Nanobody design against TusC

The target is the sulfurtransferase complex subunit TusC from Alteromonadaceae.

Target sequence: MATLLIRQTHSPYDSSDASEGLDFALGATNFGHNVIVLFSGRGVLQLLNNQAPPAGTKNHAKRLNLLPLYDIEKCYVCSRSLTDFFPAALSDPTLLMNVVKPIETKEIASLLSQVDHVVTF

Starting nanobody, numbered sequentially along the chain: QVQLVETGGGLVQAGGSLRLSCAASGNISGITPMGWFRQAPGKQRELVAAIQGSGRTKYADSVKGRFTISRDNTKGSVYLQMNSLKPEDTAVYYCAAVSLTSSGKYRSYWGRGTQVTVSS

This is the structural model for those sequences.
Amino acid sequence: MATLLIRQTHSPYDSSDASEGLDFALGATNFGHNVIVLFSGRGVLQLLNNQAPPAGTKNHAKRLNLLPLYDIEKCYVCSRSLTDFFPAALSDPTLLMNVVKPIETKEIASLLSQVDHVVTF
Amino acid sequence: QVQLVETGGGLVQAGGSLRLSCAASGNISGITPMGWFRQAPGKQRELVAAIQGSGRTKYADSVKGRFTISRDNTKGSVYLQMNSLKPEDTAVYYCAAVSLTSSGKYRSYWGRGTQVTVSS
């Protein structure tokens, strides 16, 4: 058993990276690893509550809402990245999905030093 | 390929009980975690209870001791027994499930929801 941090750094729908990161996180949990998810950079855009996905694509937000079903409860969003890429969520917290907890840069550094592996998507 | 259909919702007085059922149809092989979420007006969807293929259960703090999740692995059905209902339990309740496909992708499924209304 290892502790894995899955870093989500891409917006939803622009590429397969966001979806692949989610699949990896779910798979790692299935193999008995502890999984932490961190949204940073443009990855914070995955966290828009009530997304309107492009025609013919899956609703990524509905997939993220299922993280608690897999016991993935340590889901974090970089506060600096919210300021930089999703500032509307700072003014209106209802725009941000409730599955994540904001953390500061100092806390992220501590978290990175405590995990066994970091996988970035 | 999988459809989830919830039944058992309705109007009930505070202190009463309801039993929700969720039937899965289609290719139910590979379904492992199933659970119930709820969404009250003006709020985001939240986990109420989850059950793993192993039978391990998990509950939101607000419902522990009052709600019991169970499943029938042979039918792919999941149930939620809701006792000692309170007005704050009023919400649309959704059944959810996840399956692993033969290609290694995870598929998520949501039911259409069933309304539970608890009057004071």
């Amino acid at each position: 058993m290892a502790t894995l941090l899955i870093r989500q750094t891409h917006s939803p729908y622009d590429s397969s990276d966001a979806s692949e990161g989610l699949d990896f996180a779910l798979g790692a949990t299935n193999f008995g690893h502890n999984v932490i998810v961190l949204f940073s950079g443009r990855g914070v855009l995955q966290l828009l509550n009530n997304q309107a996905p492009p025609a013919g694509t899956k609703n990524h937000a509905k997939r993220l809402n299922l993280l608690p079903l897999y016991d993935i409860e340590k889901c974090y969003v970089c506060s600096r990245s919210l300021t930089d890429f999703f500032p509307a969520a700072l003014s209106d917290p209802t725009l941000l999905m409730n599955v994540v907890k904001p953390i500061e840069t100092k806390e992220i550094a501590s978290l990175l030093s405590q995990v066994d592996h970091v996988v970035t998507f | 390929q999988v459809q989830l259909v919830e039944t058992g919702g309705g109007l009930v007085q505070a202190g009463g009980s309801l039993r929700l059922s969720c039937a899965a149809s289609g290719n139910i092989s590979g379904i492992t975690p199933m659970g119930w979420f709820r969404q009250a007006p003006g709020k985001q969807r939240e986990l109420v209870a989850a059950i793993q293929g192993s039978g391990r259960t998990k509950y939101a703090d607000s419902v522990k001791g009052r709600f019991t999740i169970s499943r029938d692995n042979t039918k792919g059905s999941v149930y939620l027994q809701m006792n000692s209902l309170k007005p704050e339990d009023t919400a649309v309740y959704y059944c959810a499930a996840v399956s692993l496909t033969s290609s290694g992708k995870y598929r998520s499924y949501w039911g259409r929801g069933t309304q539970v209304t608890v009057s004071s």

All structures and binding outcomes here are computed predictions, not measurements.

The binder bearing Q52R, S54D and R107D is predicted to engage the target more tightly than the starting sequence does. In CDR3, R107 sits near the like-charged target K58, whereas D107 forms a salt bridge with it. In CDR2, R52 gives up a hydrogen bond to the target's L69 backbone, and neither residue at 54 makes steady contact. Turning repulsion into attraction is the likeliest benefit, though the swaps are not separated. This mutant becomes the parent sequence.

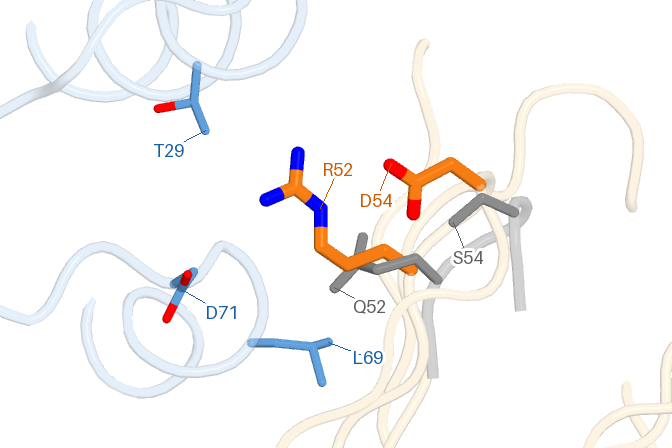
Q52R and S54D near target T29, L69 and D71, with old side chains gray, new ones orange and target residues blue. Here and below, any dashes link polar atoms that lie close in one sampled model; a bond that most other predictions lack is treated as absent in the text.

For V98Y, the prediction is no real difference in binding. V98 in CDR3 rests against target L66 and Y70. Tyrosine also reaches target L26 and L69 and hydrogen-bonds to the backbone of R63 and L67. However, binder Q44 and Y106 lose some packing, which may cancel the gain. V98 stays.

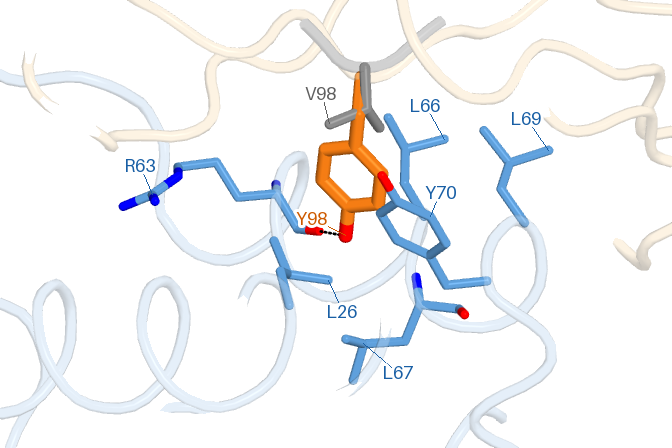
V98Y among target L26, R63, L66, L67, L69 and Y70.

With G35Y in place, predicted binding is far weaker than for the parent sequence. G35 in CDR1 only grazes target L69, and the mutant has no reliable docked structure. Glycine has no side chain, so a ring here probably crowds the target or the binder's own fold.

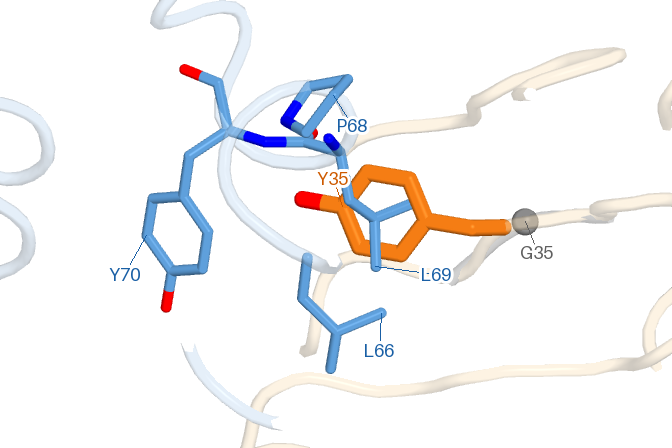
G35Y laid onto the parent's pose, beside target L66, P68, L69 and Y70.

The mutant carrying G35Y, D107G and Y109F is expected to hold the target far less tightly than the parent sequence, and it cannot be placed with confidence. Glycine at 107 cannot pair with target K58, while Y109 in CDR3 has only a marginal contact with target L66 to lose. G35Y alone does comparable damage, so little can be learned about the other swaps.

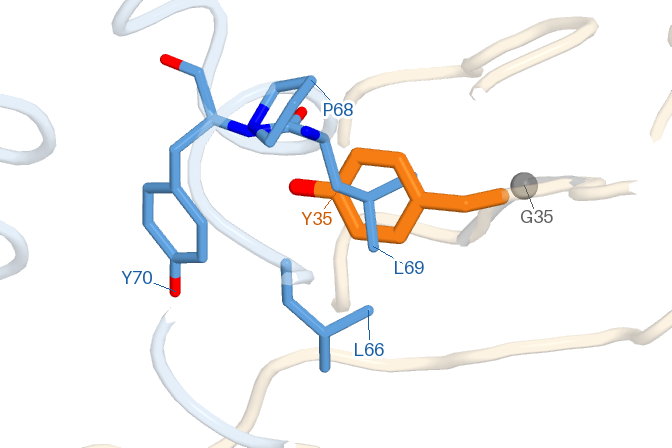
G35Y from the combined mutant, overlaid on the parent's pose near target L66, P68, L69 and Y70.

For G35R, the computed verdict is much worse binding, again without a dependable pose. A flexible, charged side chain fares as poorly beside target L69 as an aromatic one, which suggests that the problem is size. G35 is kept.

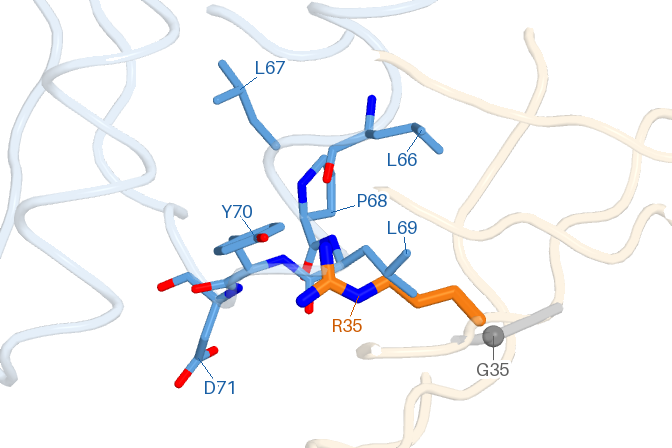
G35R laid onto the parent's pose, next to target L66 through D71.

With D107E, modelled binding is about the same as for the parent sequence. Glutamate is one carbon longer and makes the same salt bridge with target K58, so the charge seems to matter more than the exact reach. D107 stays.

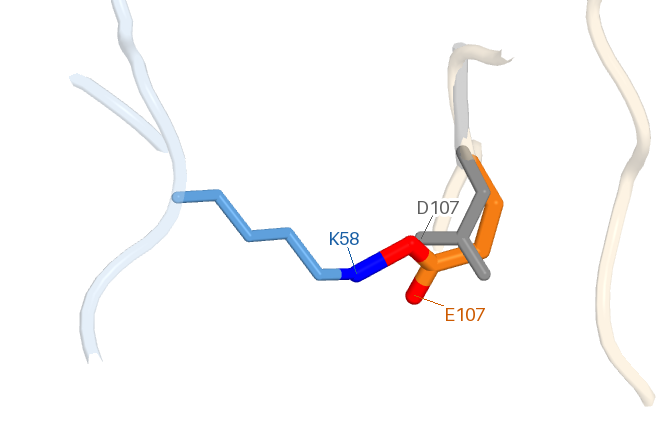
D107E beside target K58.

The binder bearing P33W, R52N and V98W is predicted to engage the target far less tightly than the parent sequence does. In the parent, P33 in CDR1 lies against target L69 and Y70, V98 against L66 and Y70, and R52 only brushes T29 and D71. The mutant yields no trustworthy complex. Two tryptophans may overfill the space around target Y70, but no single swap can be blamed, and none is kept.

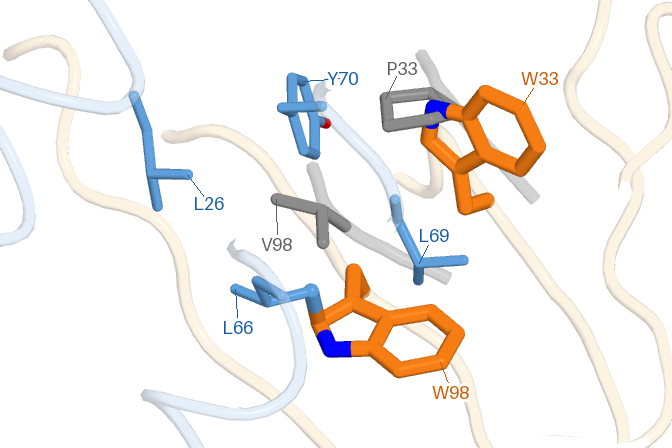
V98W and P33W near target L26, L66, L69 and Y70.

A96W is judged much worse for predicted binding. A96, at the base of CDR3, lightly touches target L66 and L69, and with tryptophan the complex no longer settles into a credible arrangement. As at binder position 35, sparse contact apparently does not mean spare room. A96 stays.

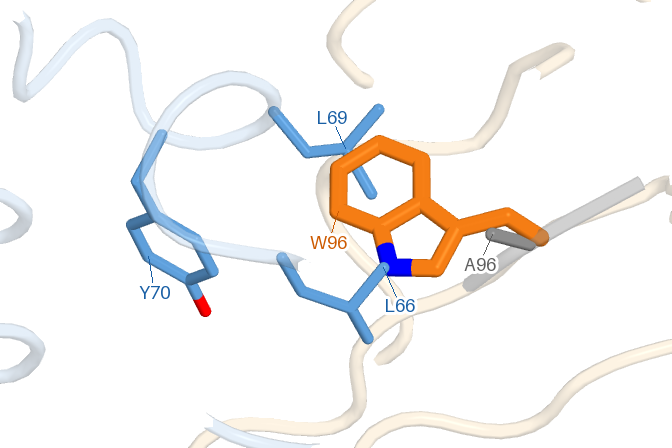
A96W superimposed on the parent's pose, by target L66, L69 and Y70.

With Y106R, D107Y and Y109R in place, binding is expected to be weaker than for the parent sequence. Y106 in CDR3 lies across target D23, L26, G27, N30 and Y70, hydrogen-bonds to N30, and bonds to D23 and R63 through its backbone. Arginine retains only the packing against N30 and Y70. Y107 cannot form the salt bridge with target K58, and R109 makes no steady contact. The losses at 106 and 107 could both contribute, and the mutant is dropped.

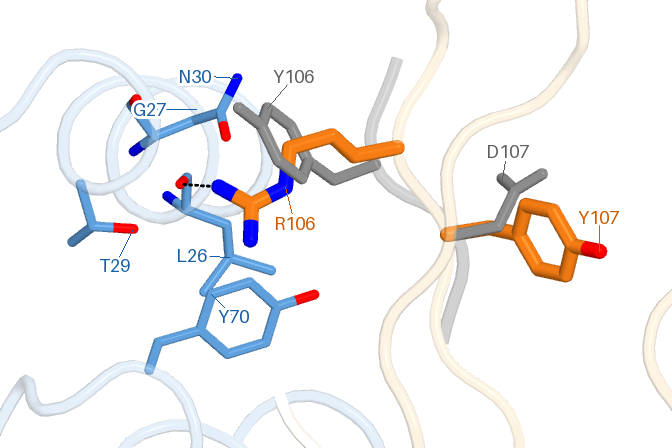
Y106R and D107Y near target L26, G27, T29, N30 and Y70, with the old binder laid onto the new pose.

The binder bearing D107W is modelled as gripping the target far less tightly than the parent sequence does, with no convincing pose. The salt bridge to target K58 cannot form, but that may not be the whole explanation, since the starting design docks with arginine here. Tryptophan's bulk probably adds to the cost. D107 is retained.

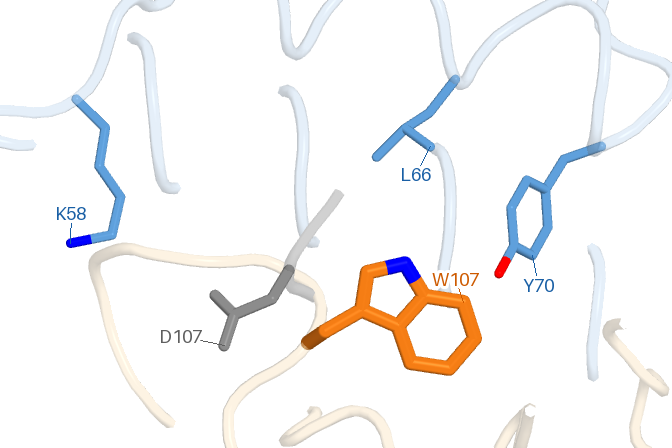
D107W with target K58, L66 and Y70.

For A96G, Y106K and D107H together, the prediction is worse binding. G96 skims target L66 and L69 much as alanine does. K106 keeps a hydrogen bond to target N30 but none of the tyrosine's packing, and H107 loses the pairing with target K58. The two lost interactions again offer a plausible joint explanation, and the parent sequence is unchanged.

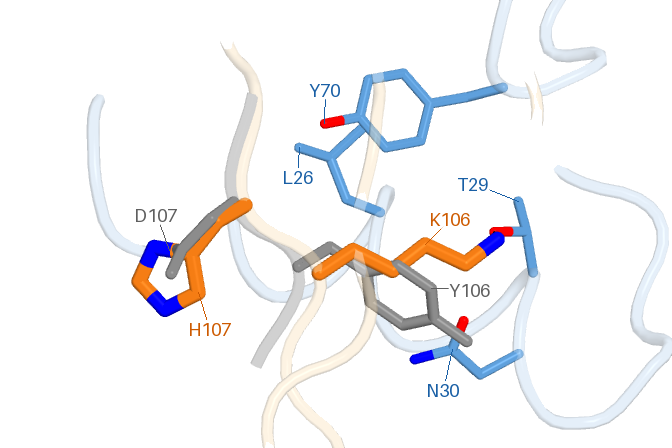
Y106K and D107H near target L26, T29, N30 and Y70, with the old binder overlaid on the new pose.

With P33R in place, predicted binding is stronger than for the parent sequence. Arginine preserves proline's packing against target L69 and Y70, and adds a hydrogen bond to the L69 backbone and a salt bridge with D71. Its long stem and charged tip seem well suited to a spot where a nonpolar patch borders an acid. A few contacts elsewhere disappear, including binder A50 against target L69, but this mutant becomes the parent sequence.

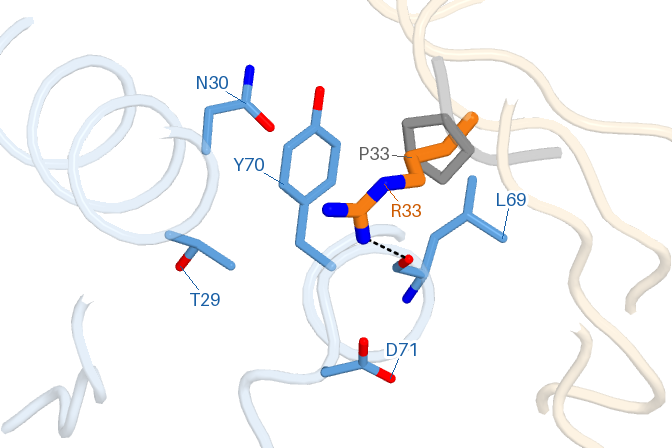
P33R among target T29, N30, L69, Y70 and D71.

The binder bearing K105Y, Y106G and D107E is predicted to engage the target less tightly than the parent sequence does. Y105 in CDR3 packs against target D23, which lysine only grazes, and E107 maintains the bridge to target K58. G106, however, loses the tyrosine's hydrogen bonds and its packing on target L26, G27, N30 and Y70. Since D107E alone is neutral in the earlier parent, the missing ring is the leading suspect. These swaps are not kept.

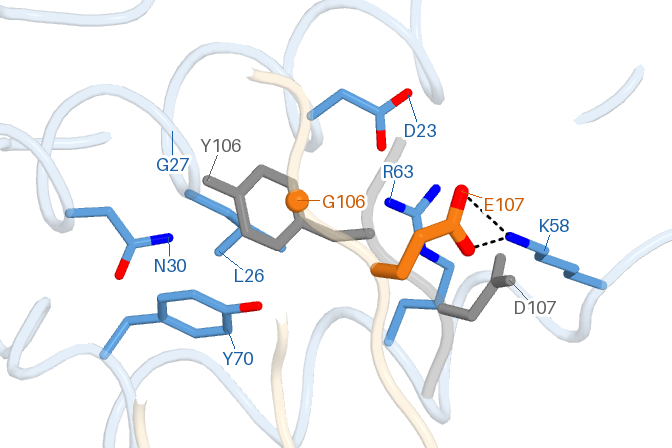
Y106G and D107E with target D23, L26, G27, N30, K58, R63 and Y70.

For I31L, R33P and T101D, the computed verdict is worse binding. Binder positions 31 in CDR1 and 101 in CDR3 make no steady contact before or after. Proline at 33 still rests on target L69 and Y70 but gives up the backbone hydrogen bond and the bridge to D71. Undoing P33R probably accounts for the decline, and R33 stays.

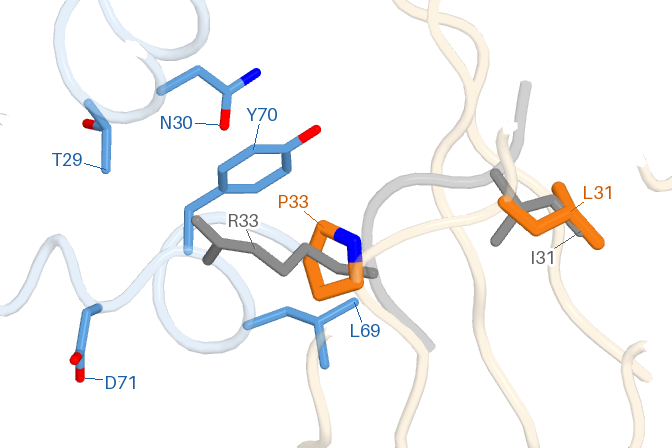
R33P and I31L near target T29, N30, L69, Y70 and D71.

With K58R, V98S and K105R in place, binding is expected to be stronger than for the parent sequence. The binder's K58, in CDR2, hydrogen-bonds to the target's P68 backbone and forms salt bridges with D71 and E73. Arginine keeps these and also packs against both acids. S98 trades valine's contact with target L66 for a hydrogen bond to Y70. R105 lands near the target's K58, a like-charge pairing that is unlikely to help. The gain may come from 58, 98 or both, and all three swaps are carried forward.

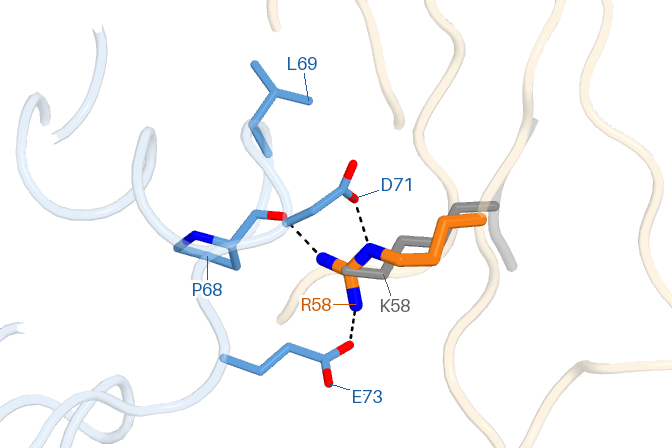
Binder K58R beside target P68, L69, D71 and E73.

This mutant is the best design overall, with a confidently modelled interface and far stronger predicted binding than the start. It carries P33R, Q52R, S54D, K58R, V98S, K105R and R107D.

Final sequence: QVQLVETGGGLVQAGGSLRLSCAASGNISGITRMGWFRQAPGKQRELVAAIRGDGRTRYADSVKGRFTISRDNTKGSVYLQMNSLKPEDTAVYYCAASSLTSSGRYDSYWGRGTQVTVSS

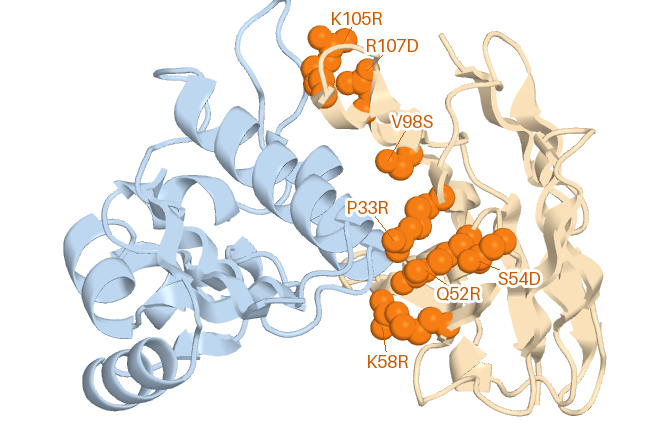
The final complex, with the target pale blue, the binder pale orange and side chains that differ from the start as orange spheres.

Against TusC, the predictions favor matched charges around a snug nonpolar center. Arginines at binder 33, 52 and 58 meet target D71, with R58 also reaching E73, and the evidence is most direct for R33. Binder 107 favors an acid, either D or E, opposite target K58. Binder 106 appears to need its tyrosine along the target helix from D23 to N30, although it is only ever replaced alongside other swaps. Binder 98 is more permissive, accepting valine, tyrosine or serine beside target Y70.

The unaltered framework supplies further modelled contacts: binder F37 and L47 cover the patch at target P68 and L69, and Q44 and R45 hold the loop around target N98. The predictions argue against large side chains at binder 35 and 96, tryptophan at 107, and combinations that give up Y106 or the salt bridges to target K58 and D71.